# Tuning a minibinder against a tautomerase-like protein

The target is a 4-oxalocrotonate tautomerase-like domain-containing protein from the Terrabacteria group.

Target sequence: MPIVNLAIVPEMMNGDRKAQYRDVVQGITDAISKVTGAPEESVHVLIEEVHSDMYSVGGTMLQQAMTQHD

Starting binder: SSPMVEMIMELIELLARKFFKPGKGVGYVRLEVEADPFELVIEIENNGKDLEIEVETEDLNEKEMEELEKEMEEFIEKFKKEN

A model of the two together, with the target as the first chain:
């Protein structure tokens, strides 16, 4: 039973996030199923969205780094 | 080439192309896979200019790791030229 955790800091707020996540989940499931031989229905994928002002690298919040680049 | 390396590169391309669009600033994705007998962590970050990719696994031998690093470098350059 493959277990996948996908953590994302969204770079965009536009578009249909649910449709994007469905496409990604199917792609992950297919790739893992092919290599492991596990049935697709046995692949578990958990998605976690992390807000950019709740994640830091080197003591700098990610939202601050994103603002400085654009 | 190695099936594990091919899977990792397929995952990298899927994540990079889905979540890192041209002209967008900074982004981050982390994928953790526990699929007995292997474990895998893929992290992708875009810092506004460069795509950085890190892969952690104990389930590739030295030759497979060298193959993966070469393919990741080629992908990063290809992605940069397209964007």
């Amino acid at each position: 039973m493959p277990i996948v955790n996908l953590a994302i800091v969204p770079e965009m707020m536009n578009g249909d996030r649910k449709a994007q996540y469905r496409d990604v989940v199917q792609g992950i499931t297919d790739a893992i199923s092919k290599v492991t031989g596990a049935p697709e229905e046995s692949v578990h994928v958990l998605i976690e969205e992390v807000h950019s002002d709740m994640y830091s690298v080197g003591g700098t919040m990610l939202q601050q780094a994103m603002t400085q680049h654009d | 080439s190695s099936p594990m390396v091919e899977m990792i590169m397929e995952l990298i391309e899927l994540l990079a192309r889905k979540f890192f669009k041209p002209g967008k600033g900074v982004g981050y994705v982390r994928l953790e896979v526990e699929a007995d007998p292997f474990e895998l962590v893929i992290e992708i970050e875009n810092n506004g200019k460069d795509l950085e990719i890190e892969v952690e696994t104990e389930d590739l031998n030295e030759k497979e790791m060298e193959e993966l690093e070469k393919e990741m470098e080629e992908f990063i350059e290809k992605f940069k030229k397209e964007n």

Every structure and outcome here is a computed prediction, not an experimental finding.

## The paired strand and nearby loops

The first candidate carries E32I/P37Q. Binder Glu32 pairs backbone to backbone with target Asn5, while loop residue Pro37 has no lasting contact. After these swaps, the binder is predicted to gain affinity over the starting design. Ile32 keeps the pairing, and Gln37 rests against target Thr36, hydrogen-bonding to its backbone. That bond and isoleucine's preference for strands may both help. This candidate becomes the parent, the design on which further swaps are made until one improves on it.

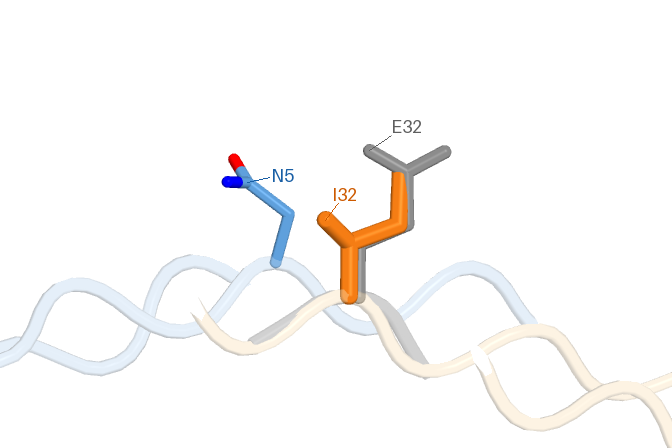
E32I beside target Asn5, with the old side chain gray, the new one orange and target residues blue. These views use one predicted model apiece and draw its polar contacts as dashes; the text goes by what most predictions agree on, which may be fewer bonds.

In F20M/V26M/E34D, binder Phe20 starts against target Met12, Val26 against Leu62, Met66 and His69, and Glu34 paired with Ile3. This candidate is expected to roughly equal the parent in binding. Met20 leaves Met12 and Met26 leaves His69, suggesting those contacts are dispensable, while Asp34 preserves the backbone pairing.

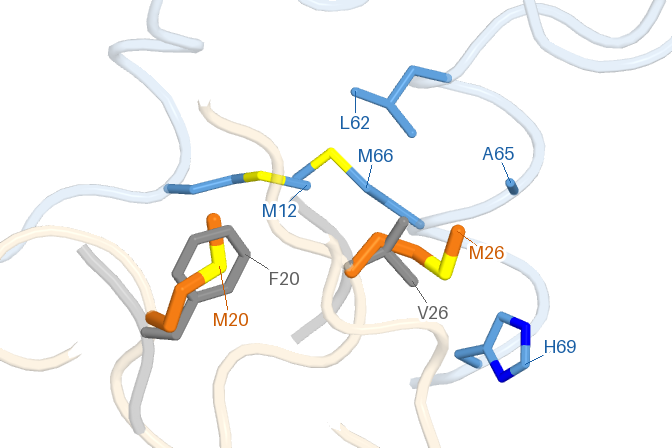
V26M and F20M near target Met12, Leu62, Met66 and His69.

M7A/Y28W/R30V alters binder Met7, which touches target Ala31 and Val35; Tyr28, against Val9 and Tyr55; and Arg30, paired with Ala7. In silico, affinity declines relative to the parent. Trp28 adds contacts, including a backbone bond to target Val9, but the shortened residue 7 loses Ala31, Val30 retains only its pairing, and Gln37 releases Thr36. These losses may outweigh the gains.

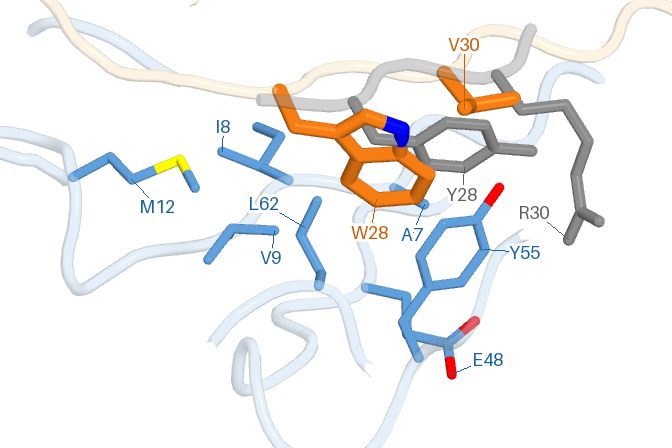
Y28W and R30V near target Ala7, Val9, Met12 and Tyr55.

Next comes P3I/R30Y/Q37D. Binder Pro3 grazes target Val35, Arg30 lies against Ala7, and Gln37 holds Thr36. The modelled complex is likely looser than the parent's. Ile3 and Tyr30 reproduce the old contacts, whereas Asp37 lets go of Thr36, one plausible cost.

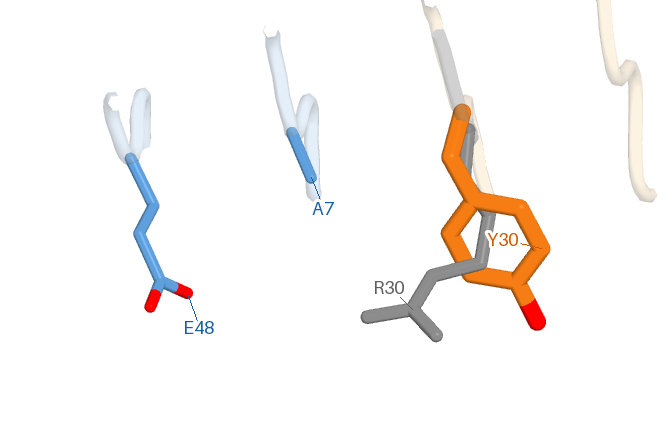
R30Y near target Ala7 and Glu48.

E10D/Y28L/F38I replaces binder Glu10, on target Ala31; Tyr28, on Val9 and Tyr55; and Phe38, on Thr36. The prediction is a loss of affinity relative to the parent. Asp10 disengages and Leu28 misses Val9, although Ile38 still meets Thr36. The smaller side chains may lack the necessary reach.

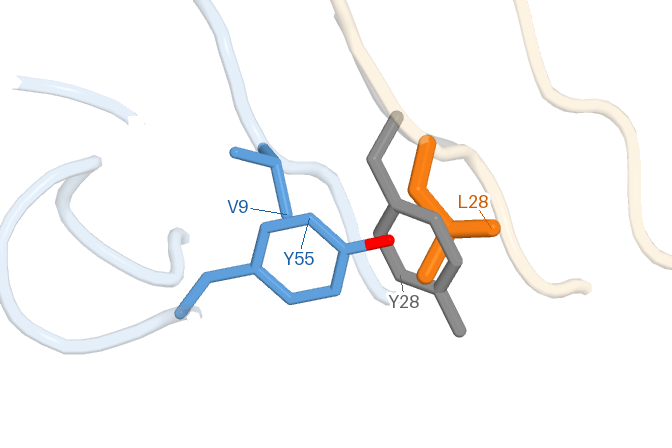
Y28L beside target Val9 and Tyr55.

E34D/E45F changes binder Glu34, paired with target Ile3, and Glu45, which only brushes Val57. Binding is expected to match the parent's. Asp34 stays paired and Phe45 settles against Val57, so an extra hydrophobic contact there apparently adds little.

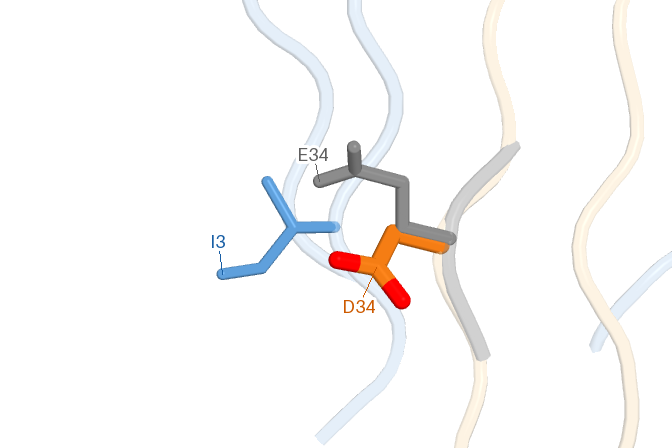
E34D beside target Ile3.

In L31K/F38D/G48I, binder Leu31 starts against target Val4 and Leu6, Phe38 against Thr36, and Gly48 just within reach of His69. Computed affinity falls far below the parent's. No reliable bound arrangement emerges, so the new contacts are unknown. Placing charges at two hydrophobic contact sites is a likely cause, since burying a charge strips away its water.

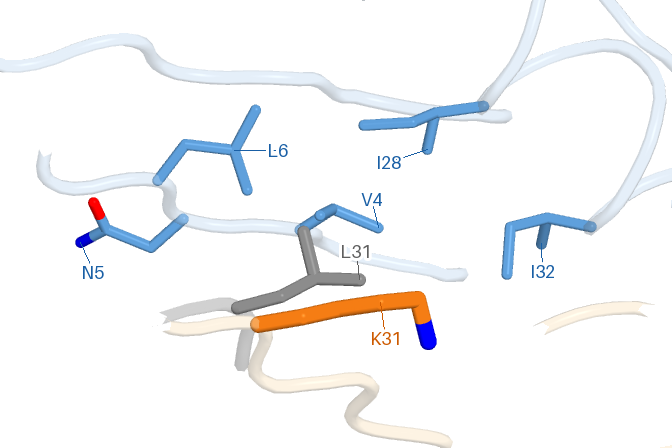
L31K among target Val4, Leu6, Ile28 and Ile32.

## The helix end and the strand's side chains

F19L/G23A/R30K involves binder Phe19, which touches target Leu6, Ile8, Met13 and Val24; Gly23, without a regular partner; and Arg30, on Ala7. The predicted complex is about as tight as the parent's. Leu19 trades Leu6 for target Tyr21, Ala23 skims Asn14, and Lys30 stays paired. Leucine seems an adequate hydrophobic substitute for the ring.

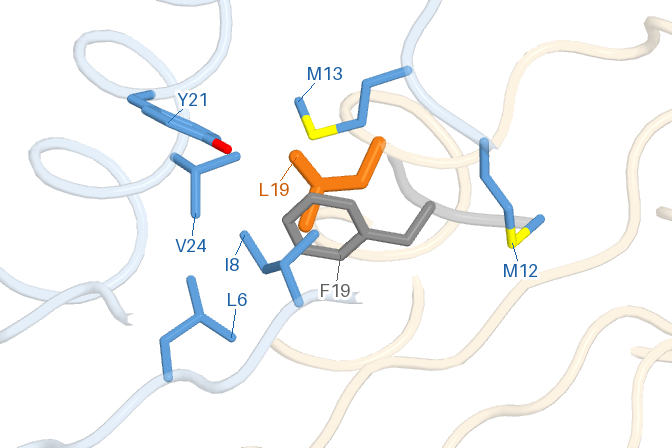
F19L among target Leu6, Ile8, Met13, Tyr21 and Val24.

I32E/E34K/K63E changes binder Ile32 and Glu34, paired with target Asn5 and Ile3, and Lys63, which makes no persistent contact. The candidate shows predicted parity in affinity with the parent. Both pairings survive, and binder Glu10 gains a salt bridge to target Lys34. Positions 32 and 34 probably tolerate different charges because they bind through the backbone.

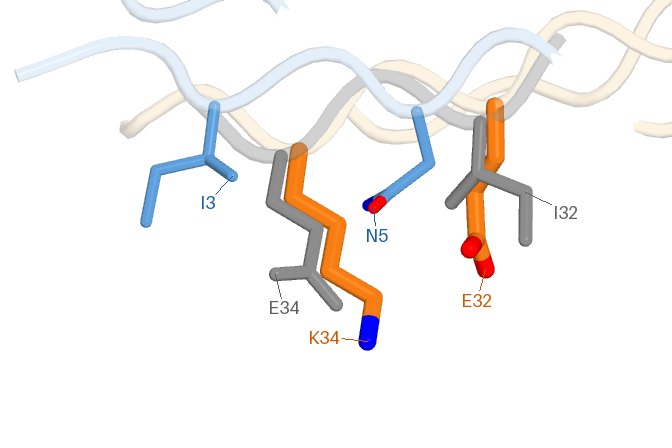
I32E and E34K alongside target Asn5 and Ile3.

F19L/F20L/V26M revisits binder Phe19, on the target patch around Leu6 and Val24; Phe20, on Met12; and Val26, on Leu62, Met66 and His69. This candidate is expected to surpass the parent in binding. Leu19 meets target Leu6, Tyr21 and Val24, and Met26 takes over Met12 as Leu20 withdraws. Binder Leu14 also reaches Val24, and Glu10 bridges to Lys34. F19L and V26M each appeared in neutral candidates, so the benefit may come from joint repacking. This becomes the new parent.

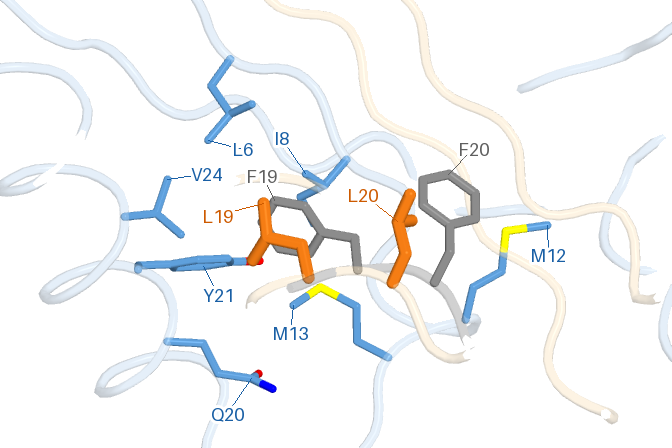
F19L and F20L near target Leu6, Met12, Tyr21 and Val24.

E34D/N47E alters binder Glu34, paired with target Ile3, and Asn47, a loop residue with no stable partner. In silico, affinity drops below the new parent's. The pairing holds and binder Leu19 gains target Ile8, but Val29 loses Ile8 and Glu10 loses Ala31. Contacts at the swapped positions do not explain the decline, and earlier candidates tolerated E34D.

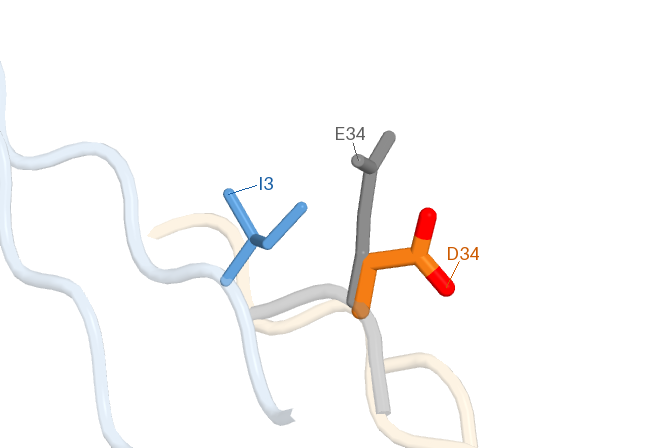
E34D next to target Ile3.

## The helix face and its flanking contacts

In L14F/R30E/E34K, binder Leu14 starts against target Val24, Gly27 and Ile28, while Arg30 and Glu34 pair with Ala7 and Ile3. The complex is predicted to be looser than the parent's. Both pairings persist, but Phe14 exchanges Ile28 for target Asp23, and binder Leu19 slips from Leu6 to Ile8. The ring may fit poorly between the helices, though the charge reversals could contribute.

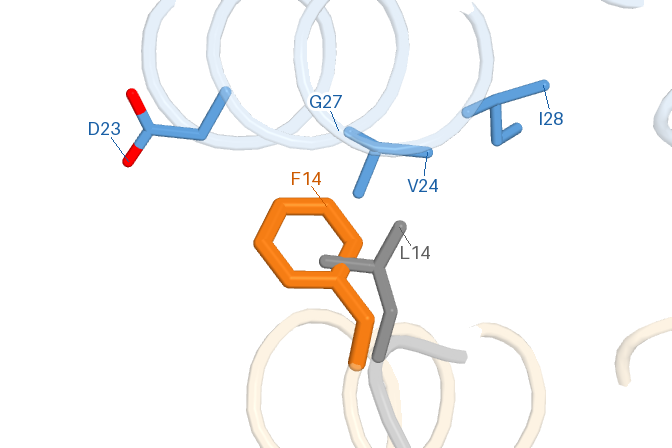
L14F facing target Asp23, Val24, Gly27 and Ile28.

Y28Q/F38I replaces two binder aromatics: Tyr28, on target Val9 and Tyr55, and Phe38, now on Val35 and Thr36. The binder is predicted to lose affinity against the parent. Gln28 hydrogen-bonds to Tyr55 but gives up Val9, and Ile38 gives up Val35. A new polar bond apparently cannot replace the rings' broad packing.

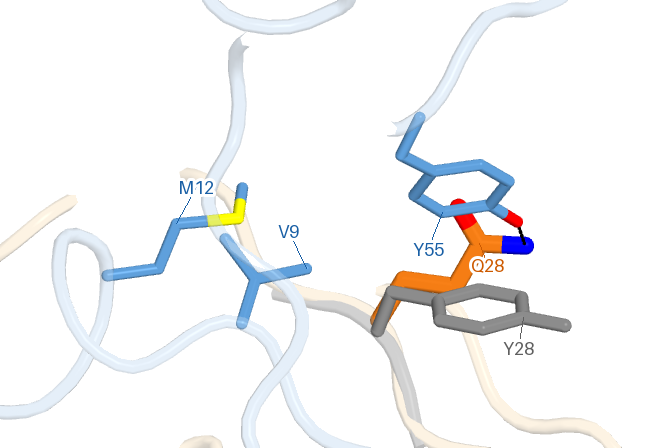
Y28Q near target Val9, Met12 and Tyr55.

K18Q/Q37D changes binder Lys18, which forms a salt bridge with target Asp23 and contacts Gln20 and Val24, and Gln37, bonded to Thr36. Binding is expected to fall short of the parent's. Gln18 keeps Gln20 and Val24 but loses Asp23, and Asp37 again leaves Thr36. Either loss could matter: glutamine has no charge, and aspartate's side chain cannot donate a hydrogen bond.

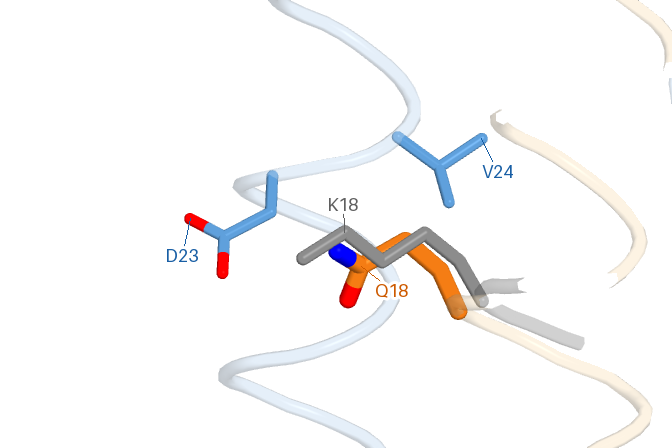
K18Q beside target Asp23 and Val24.

M7F/L11W/L19F involves binder Met7, on target Ala31 and Val35; Leu11, on Ile28 and Ala31; and Leu19, on Leu6, Tyr21 and Val24. Computed affinity declines sharply from the parent's. All three rings find contacts, with Trp11 adding target Gly27, yet binder Glu10 loses Ala31 and Lys34, and Leu14 loses Val24. The combined bulk may keep the helix from seating closely.

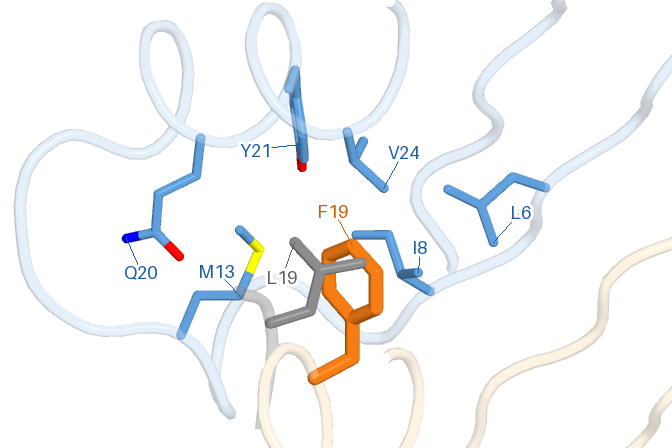
L19F among target Leu6, Ile8, Met13, Tyr21 and Val24.

With L11Y/L15Y/K21R, the swaps fall on binder Leu11, against target Ile28 and Ala31; Leu15, lightly touching Leu6 and Val24; and Lys21, on Asn14. The modelled complex is likely much looser than the parent's. Tyr11 shifts from Ala31 to Leu6, Tyr15 finds no partner, and Arg21 keeps Asn14. Binder Glu10, Leu14 and Lys18 each shed packing, again suggesting a crowded helix face.

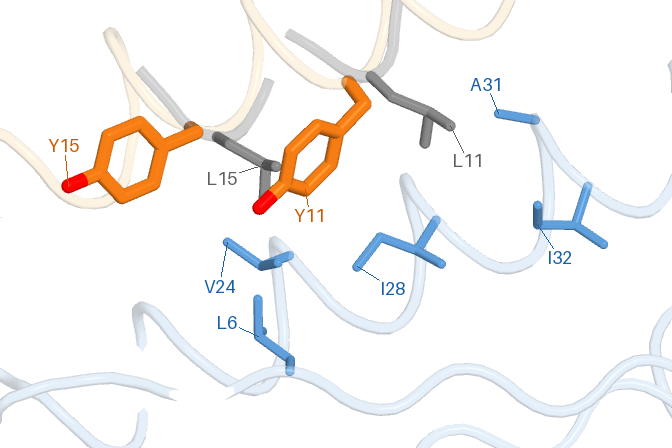
L11Y and L15Y near target Leu6, Val24, Ile28 and Ala31.

M7L/E10Q/L19S alters binder Met7, on target Ala31 and Val35; Glu10, on Ala31 and Lys34; and Leu19, on Leu6, Tyr21 and Val24. Predicted affinity is lower than the parent's. Leu7 adds target Ile32, but Gln10 forfeits the salt bridge and Ser19 scarcely reaches the target. Lost charge pairing and an underfilled hydrophobic patch are both plausible causes.

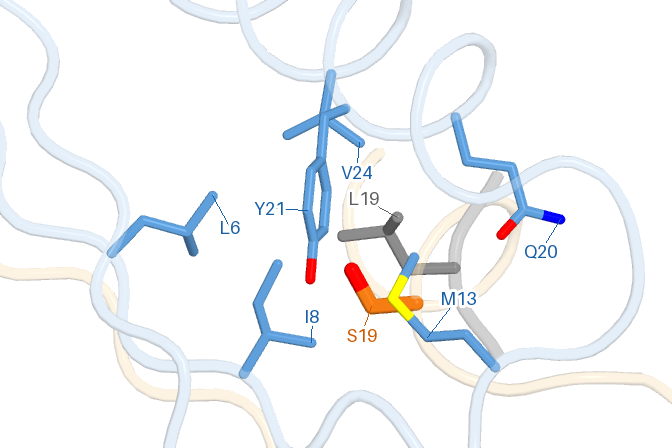
L19S near target Leu6, Ile8, Tyr21 and Val24.

## What the target wants at the interface

The best design overall carries E32I/P37Q and F19L/F20L/V26M, and is predicted to bind more tightly than the start, with a confidently modelled interface.

Final binder: SSPMVEMIMELIELLARKLLKPGKGMGYVRLIVEADQFELVIEIENNGKDLEIEVETEDLNEKEMEELEKEMEEFIEKFKKEN

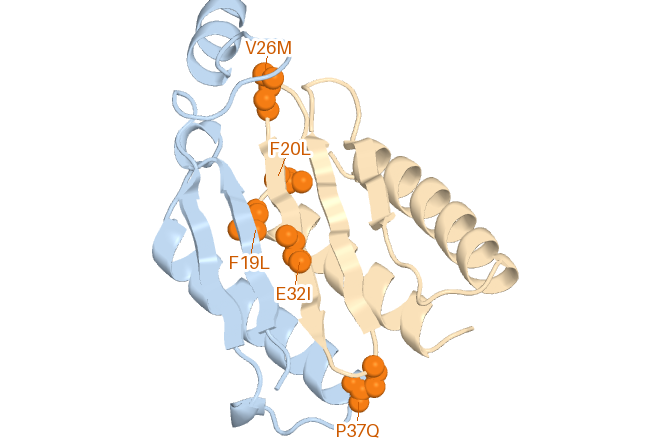
The final complex, with the target pale blue, the binder pale orange and side chains that differ from the start as orange spheres.

Because the swaps came in groups, individual preferences remain inferences. The predictions favor a binder strand whose positions 30, 32 and 34 pair with target Ala7, Asn5 and Ile3. Those backbone bonds accept varied side chains, while hydrophobic Val29, Leu31 and Val33 cover target Ile8, Leu6 and Val4.

On the binder helix, they favor Met7 and leucines at 11, 14 and 19, flanked by acidic Glu10 and basic Lys18 opposite target Lys34 and Asp23. At the edges, they favor binder Met26 against target Met12, the aromatics Tyr28 and Phe38, and Gln37 reaching the backbone of target Thr36.

They disfavor large rings at binder positions 11 and 14, charges at 31 and 38, smaller side chains at 28 and 38, serine at 19 and aspartate at 37.